# Shaping an antibody interface against Arabidopsis VIP5

The binder covered a stretch of β-strands and adjoining loops on the protein RTF1 homolog (VIP5) of Arabidopsis thaliana. This surface mixed aromatic and aliphatic side chains with exposed backbone and several arginines.

Target sequence: VPTFEDVKEVTIRRSKLAKWLMEPFFEELIVGCFVRVGIGRSKSGPIYRLCWVKNVDATDPDKTYKLENKTTHKYLNVVWGNETSAARWQMAMISDGHPLEEEYRQWIREVERTNGRMPTKQDISEKKEAIQRTNS

Starting antibody Fv: VH: QVQLVQSGAEVKKPGSSVKVSCKASGGTFSAYAIHWVRQAPGQGLEWMGIIFPFFDLAIYNQRFKGRVTITADESTSTAYMELSSLRSEDTAVYYCARGGEEFDNVYYMDVWGQGTLVTVSS VL: DIVMTQTPLSLSVTPGQPASISCRSSQSLLYEYGQTFLHWYLQKPGQSPQLLIYEVSNRASGVPDRFSGSGSGTDFTLKISRVEAEDVGVYYCMQSIDVPYTFGQGTKLEIK

Predicted structure:
């Protein structure tokens, strides 16, 4: 089972999504990473859920939005718990902050509740290396 | 192509509860966000809360805390709003509404149900 | 709670003439992503509300181009370039930056 630190190291922030948006390796890199999906604000502050990226959806070129001064029609399909529960999100809704340990625990609980899949520590290590190579 | 069909009008006594259903057709229900909004006779719109079936999460207007329960049943593609301890000022039309296309932008309501009149009278 | 204030509350317009409705929020509706969570709805007589404009200036599907939205921060405007008979109803602005989401009090548009 990956630790909070393992997951934190492969959680992609909005600014990185925007930086890599136009690179030919974009989808290959971010599939299998995590993102913090913003789902609203409360009196206690923003509400986020930590989700696992399944794929990139760019099938409707007319559905455009702004992502950090760029315009795109790319969306992330993300998983919360079991893979049968995937949903599409604008990358503009992804946090530019780091995940919290409570958000990781919520993710773990939902995966366990639904008998979902988790990345292995090897999967995370390979993704971490890919991110490091891209930053160089 | 998405449609939201609500349950029929109800007449209730003060102190009782009402449960309004909102059945979705078209699209992928688990990817919706479903809002509940009410409108008292001759008055404006009041947001009651939202449910995200994908996250199994409901967020409520604090004004209704303790009286409102919003739930969803993915197997029937139906959202529910239950309001308890009814008072005469709860007489209103209750609407459900979808927030954007499949989490594309959940912060506005692009598809609305037909509304359910709930009348609370002694 | 964020208070949304619409002006005017009632508007009587000769067909073919322009109309303008103002909406002012008690706090900025600009979010960290650069989006502004201000939306406009129309409720025609006897009907459910329908979305007109989302995120300040984007027309919803099927909404005629005589409807336009503008504004920023706390001050927003809905314009109808030429009012038609089917535009009769109550117009609401709504913010969705903070829970609870809140609506303006509504602006009733009538034909003279």
């Amino acid at each position: 089972v990956p630790t909070f630190e393992d997951v934190k190291e492969v959680t992609i922030r909005r600014s990185k999504l925007a930086k890599w948006l136009m690179e030919p390796f974009f989808e290959e890199l971010i599939v299998g990473c995590f993102v913090r999906v913003g789902i609203g604000r409360s009196k206690s502050g923003p509400i986020y859920r930590l989700c696992w990226v399944k794929n990139v959806d760019a099938t409707d070129p007319d559905k455009t939005y702004k992502l950090e001064n760029k315009t795109t029609h790319k969306y992330l399909n993300v998983v919360w718990g079991n893979e049968t529960s995937a949903a599409r999100w604008q990358m503009a809704m992804i946090s530019d902050g780091h995940p919290l340990e409570e958000e990781y625990r919520q993710w773990i609980r939902e995966v366990e509740r639904t008998n979902g899949r988790m990345p292995t520590k090897q999967d995370i290590s390979e993704k971490k290396e890919a991110i490091q190579r891209t930053n160089s | 192509q998405v449609q939201l069909v609500q349950s029929g009008a109800e007449v209730k006594k003060p102190g009782s509860s009402v449960k309004v259903s909102c059945k979705a057709s078209g699209g992928t229900f688990s990817a919706y966000a479903i809002h509940w909004v009410r409108q008292a006779p001759g008055q404006g719109l009041e947001w009651m809360g939202i449910i995200f079936p994908f996250f199994d999460l409901a967020i409520y207007n604090q004004r209704f805390k303790g009286r409102v329960t919003i739930t969803a049943d993915e197997s029937t593609s139906t959202a529910y709003m239950e309001l308890s301890s009814l008072r005469s000022e709860d007489t209103a039309v209750y609407y459900c509404a979808r927030g954007g296309e499949e989490f594309d932008n959940v912060y506005y309501m692009d598809v609305w149900g037909q509304g359910t009149l709930v009348t609370v009278s002694s | 709670d964020i208070v949304m204030t619409q002006t005017p509350l009632s508007l009587s317009v000769t067909p073919g003439q322009p109309a303008s409705i103002s909406c002012r929020s008690s706090q900025s509706l600009l979010y960290e992503y650069g989006q502004t969570f201000l939306h406009w709805y129309l409720q025609k007589p006897g009907q459910s509300p329908q979305l007109l404009i989302y995120e300040v200036s984007n027309r919803a599907s099927g909404v005629p181009d005589r409807f336009s939205g503008s504004g920023s921060g706390t001050d927003f405007t809905l314009k109808i370039s030429r009012v038609e008979a089917e535009d009769v109803g109550v117009y609401y602005c709504m913010q969705s930056i903070d829970v609870p989401y809140t609506f303006g009090q509504g602006t009733k548009l009538e034909i003279k």

Numbering is sequential along each chain and follows no antibody scheme. Residues labelled heavy or light belong to the binder. All structures and all changes in binding came from computation, and none was measured. Each trial was compared with the parent, the best design up to that point.

## 1. Heavy F54→Y

Heavy F54→Y probably ranked lower, and the parent stayed. In CDR-H2, phenylalanine had lain against target V78–W80 and S85–A87. Tyrosine kept most of that contact and hydrogen-bonded to the backbone of target V78, W80 and S85. However, heavy D56 approached the like-charged target E110, and light D98 lost its salt bridge to target R41, which may have offset the new bonds.

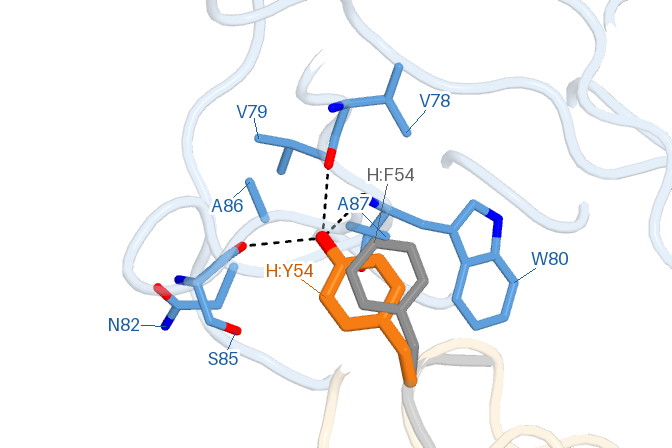
Heavy F54→Y, with the old side chain in gray, the new one in orange, and target residues including V78, W80 and S85 in blue. Here and below, any dashes link polar atoms that lie close in one sampled model; the description keeps to bonds found in a majority of the models.

## 2. Light V99→I

Light V99→I was predicted to be tolerated, but with no gain it was not kept. Both versions of this CDR-L3 residue touched target R41 and shared a backbone-to-backbone hydrogen bond with it. Such a bond needs no particular side chain, which may explain why an extra carbon mattered little.

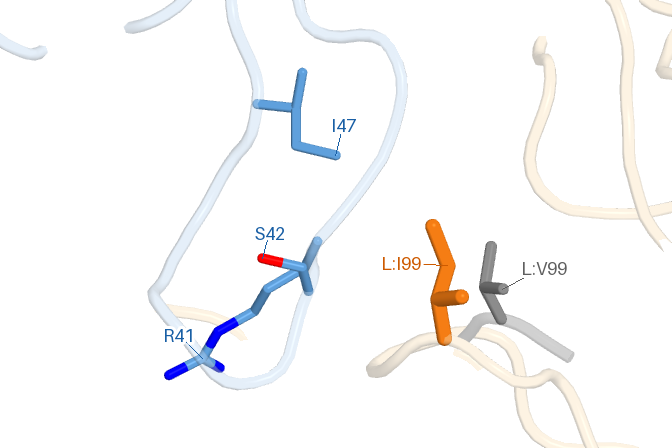
Light V99→I beside target R41, S42 and I47.

## 3. Heavy V106→Y

Heavy V106→Y was predicted to be advantageous and entered the parent. Valine, in CDR-H3, had made no lasting contact with the target. Tyrosine reached target I39, W89 and M93 and hydrogen-bonded to the backbone of target G40. Its larger ring plausibly buried hydrophobic surface that valine was too short to cover.

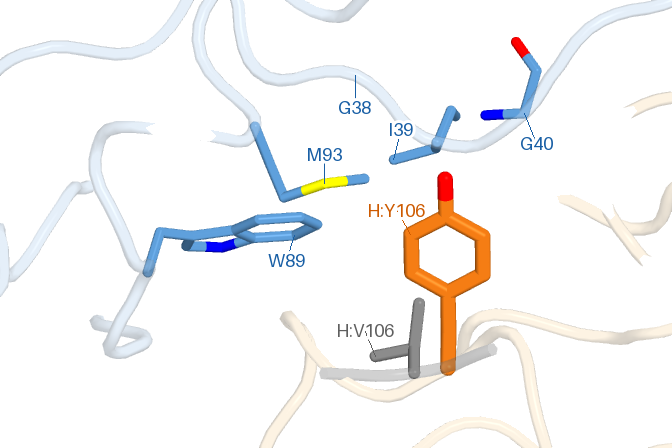
Heavy V106→Y with target I39, G40, W89 and M93.

## 4. Heavy F55→W

Heavy F55→W was expected to hurt severely and was discarded. This CDR-H2 phenylalanine had nestled among target V37, I39, R49, C51, W80 and W89. With tryptophan, the binder could not be placed reliably, so there were no new contacts to interpret. The bulkier indole may simply not have fitted such enclosed surroundings.

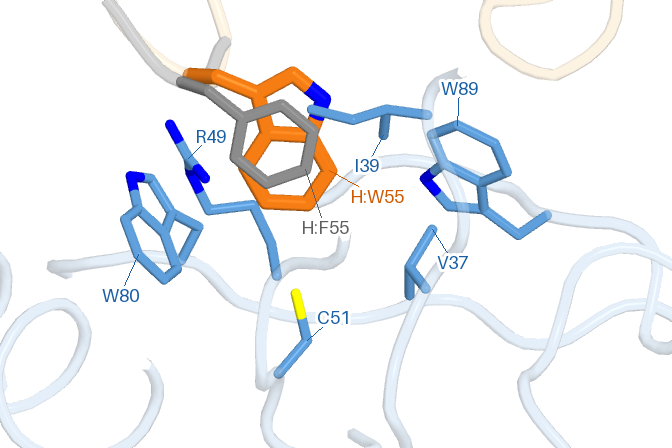
Heavy F55→W among target V37, I39, R49, C51, W80 and W89.

## 5. Heavy F103→Y

Heavy F103→Y ranked about level with the parent and was set aside. Either ring at this CDR-H3 position rested against target A87 and W89. The added hydroxyl found no hydrogen-bond partner on the target, consistent with the neutral result.

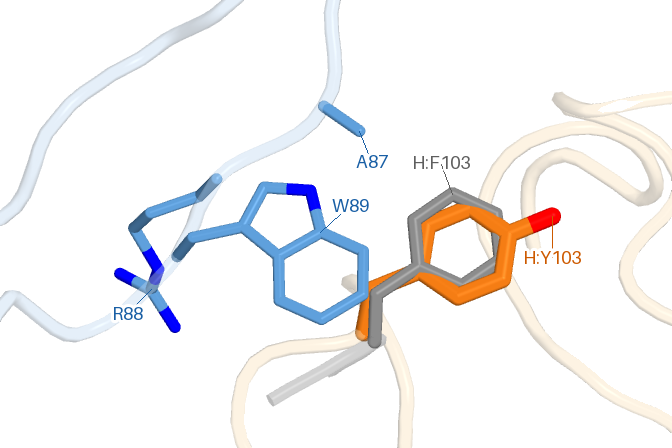
Heavy F103→Y next to target A87, R88 and W89.

## 6. Heavy L57→T

Heavy L57→T ranked higher and was carried forward. Leucine, in CDR-H2, had only grazed target I39 and R49. Threonine sat against that arginine and hydrogen-bonded to it, while heavy I59 gained contact with target I39. A small polar side chain apparently suited the charged neighbour better than a loosely held hydrocarbon.

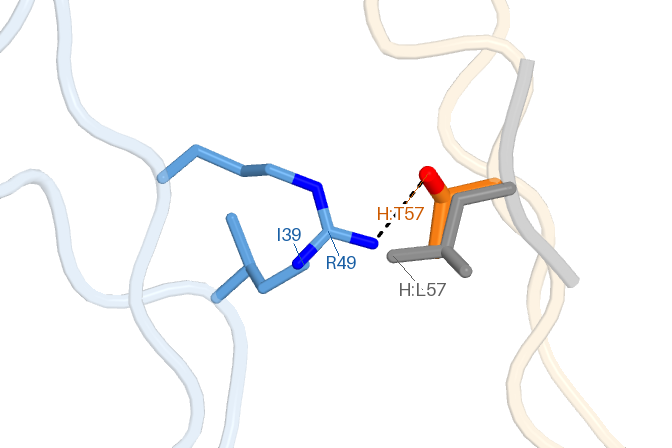
Heavy L57→T near target I39 and R49.

## 7. Heavy D104→Y + heavy Y106→R

Heavy D104→Y + heavy Y106→R was predicted to be highly damaging, so the parent stood. Heavy D104 had touched target W89 and Q90, bonding to the latter's backbone, while heavy Y106 had covered target I39, G40, W89 and M93. The variant gave no trustworthy binding geometry. A charge facing hydrophobic surface could have been costly, as could a bulky ring replacing aspartate, but the trial did not separate them.

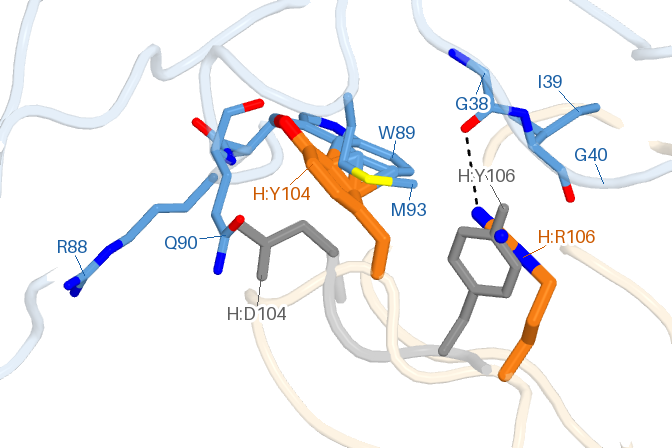
Heavy D104→Y + heavy Y106→R with target I39, G40, W89, Q90 and M93.

## 8. Heavy E102→D

Heavy E102→D was expected neither to help nor to hurt and was not adopted. This CDR-H3 glutamate had formed salt bridges with target K63 and R88, and the shorter aspartate kept only the lysine. A new bridge between light D1 and target K43 may have compensated.

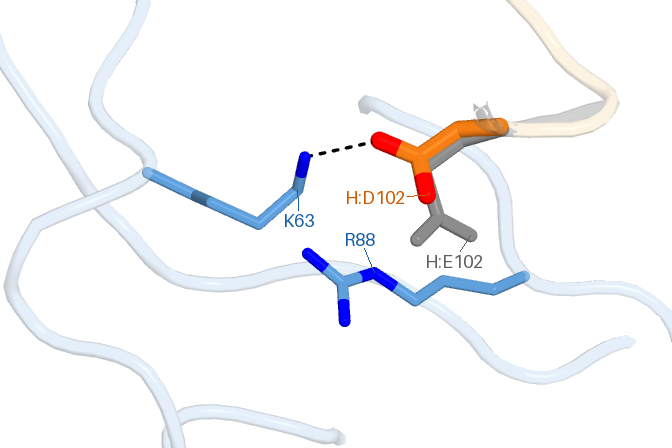
Heavy E102→D alongside target K63 and R88.

## 9. Heavy F52→M + heavy F103→V

Heavy F52→M + heavy F103→V was predicted to be tolerated, without displacing the parent. Methionine preserved the CDR-H2 contact with target I39. Valine still met target W89 but no longer reached A87. Neither position appeared to require an aromatic ring, although opposing effects could have cancelled.

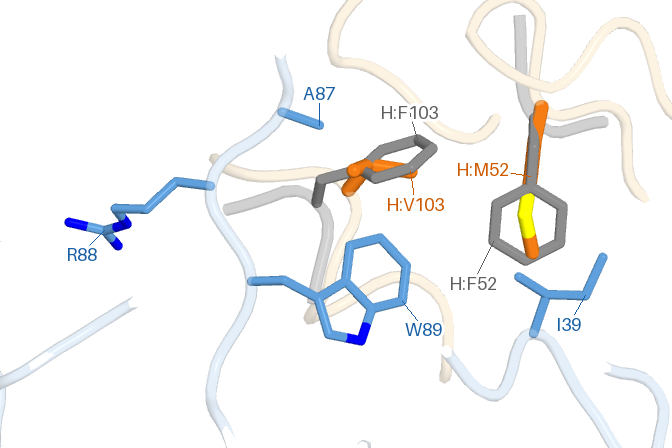
Heavy F52→M + heavy F103→V beside target I39, A87 and W89.

## 10. Heavy E102→Q + heavy F103→L

Heavy E102→Q + heavy F103→L was expected to help, and both swaps joined the parent. Glutamine gave up the salt bridges to target K63 and R88, instead lying along that arginine and hydrogen-bonding to it. Leucine retained target W89 and lost A87. Elsewhere, heavy Y106 gained a hydrogen bond to the backbone of target G38, and light D1 paired with target K43. The neutral amide and smaller hydrophobe may have let CDR-H3 settle better, but neither swap could be credited alone.

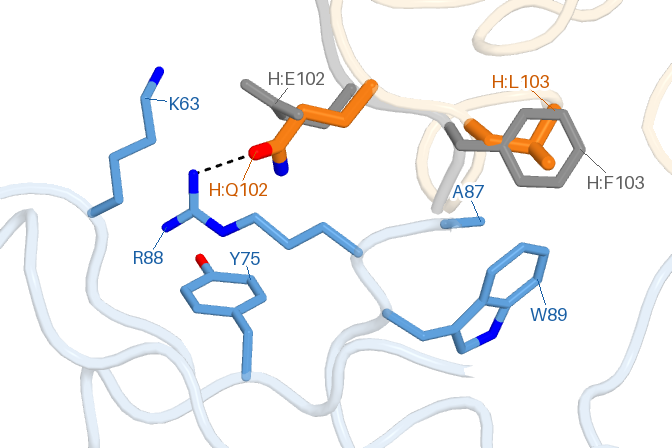
Heavy E102→Q + heavy F103→L near target K63, A87, R88 and W89.

## 11. Heavy Y106→F

Heavy Y106→F ranked about the same, and tyrosine stayed. Removing the hydroxyl cost the hydrogen bonds to the backbone of target G38 and G40, yet phenylalanine still covered target G38, I39, W89 and M93. This suggested that the ring supplied most of the position's value.

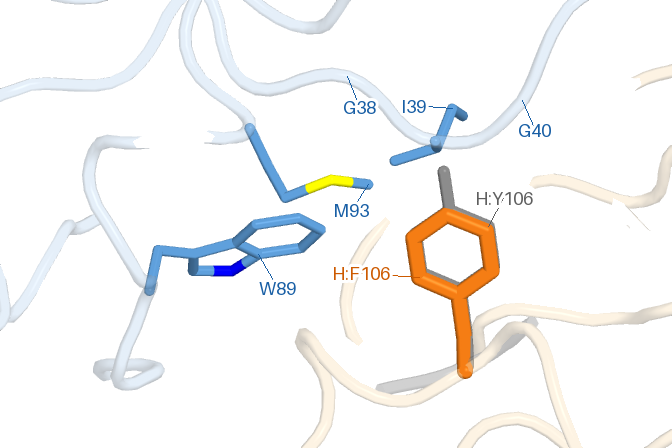
Heavy Y106→F with target G38, I39, G40, W89 and M93.

## 12. Light D98→Y

Light D98→Y was predicted to be tolerated and left the parent unchanged. In CDR-L3, tyrosine remained against target R41 but could not reproduce aspartate's salt bridge. Light F37 gained contact with that arginine, and the backbone of light I97 hydrogen-bonded to it, perhaps balancing the loss.

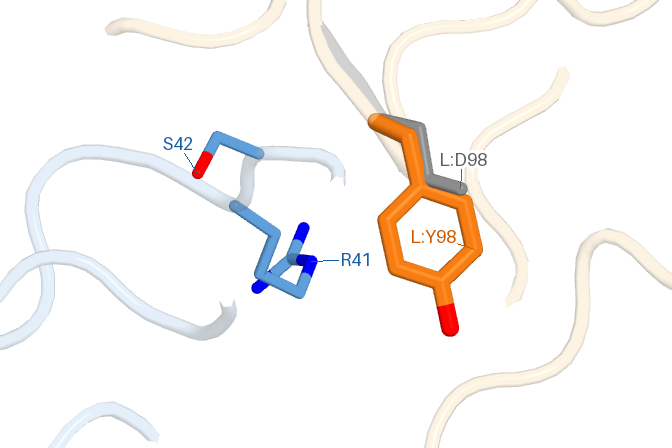
Light D98→Y next to target R41 and S42.

## 13. Light F37→W

Light F37→W was expected to make little difference and was not retained. Both rings at this CDR-L1 position leaned on target M93, so the larger one found no further partner. Light Y33 gained hydrogen bonds to target R14 and E68, possibly offset by heavy-chain losses such as the salt bridge from heavy E101 to target K63.

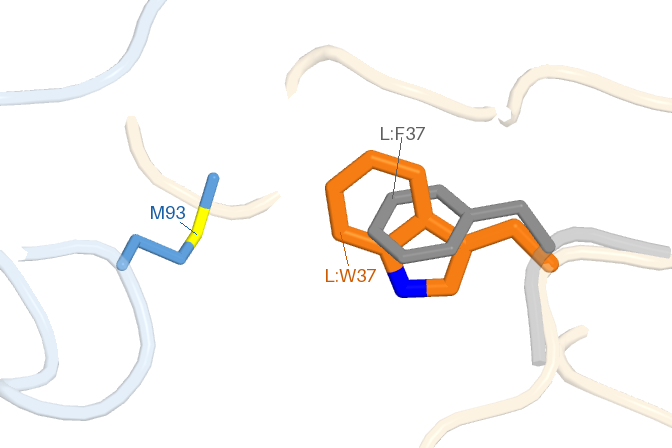
Light F37→W beside target M93.

## 14. Heavy Y106→V

Heavy Y106→V ranked far lower and was rejected. Valine touched only target W89, giving up tyrosine's contacts with target G38, I39 and M93 and its hydrogen bonds to the backbone. Heavy Q102 also lost its hydrogen bond to target R88. Since phenylalanine had been tolerated here, the missing ring was a likelier cause than the missing hydroxyl.

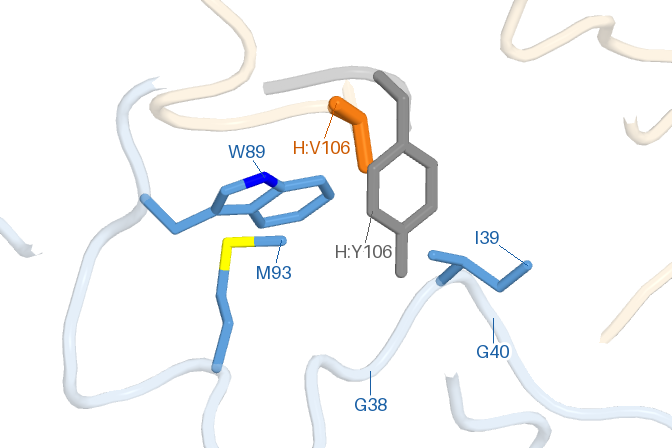
Heavy Y106→V among target G38, I39, G40, W89 and M93.

## The resulting design

The best design came from trial 10 and ranked far higher than the start. It carried heavy L57→T + heavy E102→Q + heavy F103→L + heavy V106→Y, and its interface was predicted with confidence.

Final sequence: VH: QVQLVQSGAEVKKPGSSVKVSCKASGGTFSAYAIHWVRQAPGQGLEWMGIIFPFFDTAIYNQRFKGRVTITADESTSTAYMELSSLRSEDTAVYYCARGGEQLDNYYYMDVWGQGTLVTVSS VL: DIVMTQTPLSLSVTPGQPASISCRSSQSLLYEYGQTFLHWYLQKPGQSPQLLIYEVSNRASGVPDRFSGSGSGTDFTLKISRVEAEDVGVYYCMQSIDVPYTFGQGTKLEIK

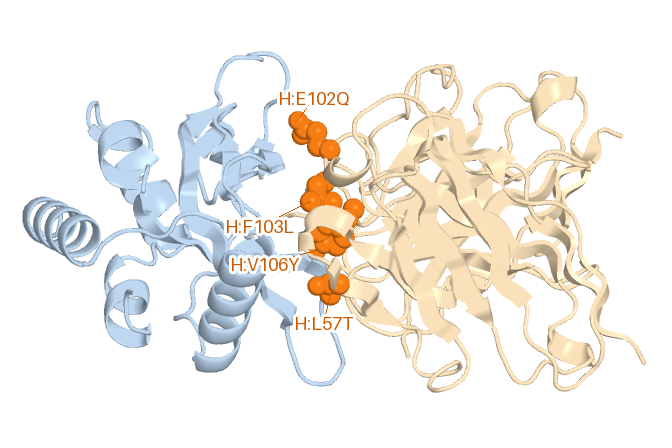
The whole final complex, with the target in pale blue, the binder in pale orange, and side chains that differ from the start as orange spheres.

## What the predictions favored

The predictions favored a hydrophobic core built from the heavy loops around target I39, W89 and M93. Heavy 106 did best with an aromatic ring, either tyrosine or phenylalanine. Heavy 55 favored phenylalanine over tryptophan, and heavy 54 probably favored it over tyrosine.

Around that core, they favored threonine at heavy 57 facing target R49, and glutamine at heavy 102 together with leucine at heavy 103 facing target R88 and W89. Heavy 52 and 103 accepted other hydrophobic side chains, while the swaps at light 37, 98 and 99 changed little.

The changes to avoid, by these predictions, were enlarging heavy 55 to tryptophan, shrinking heavy 106 to valine, and combining arginine at heavy 106 with tyrosine at heavy 104.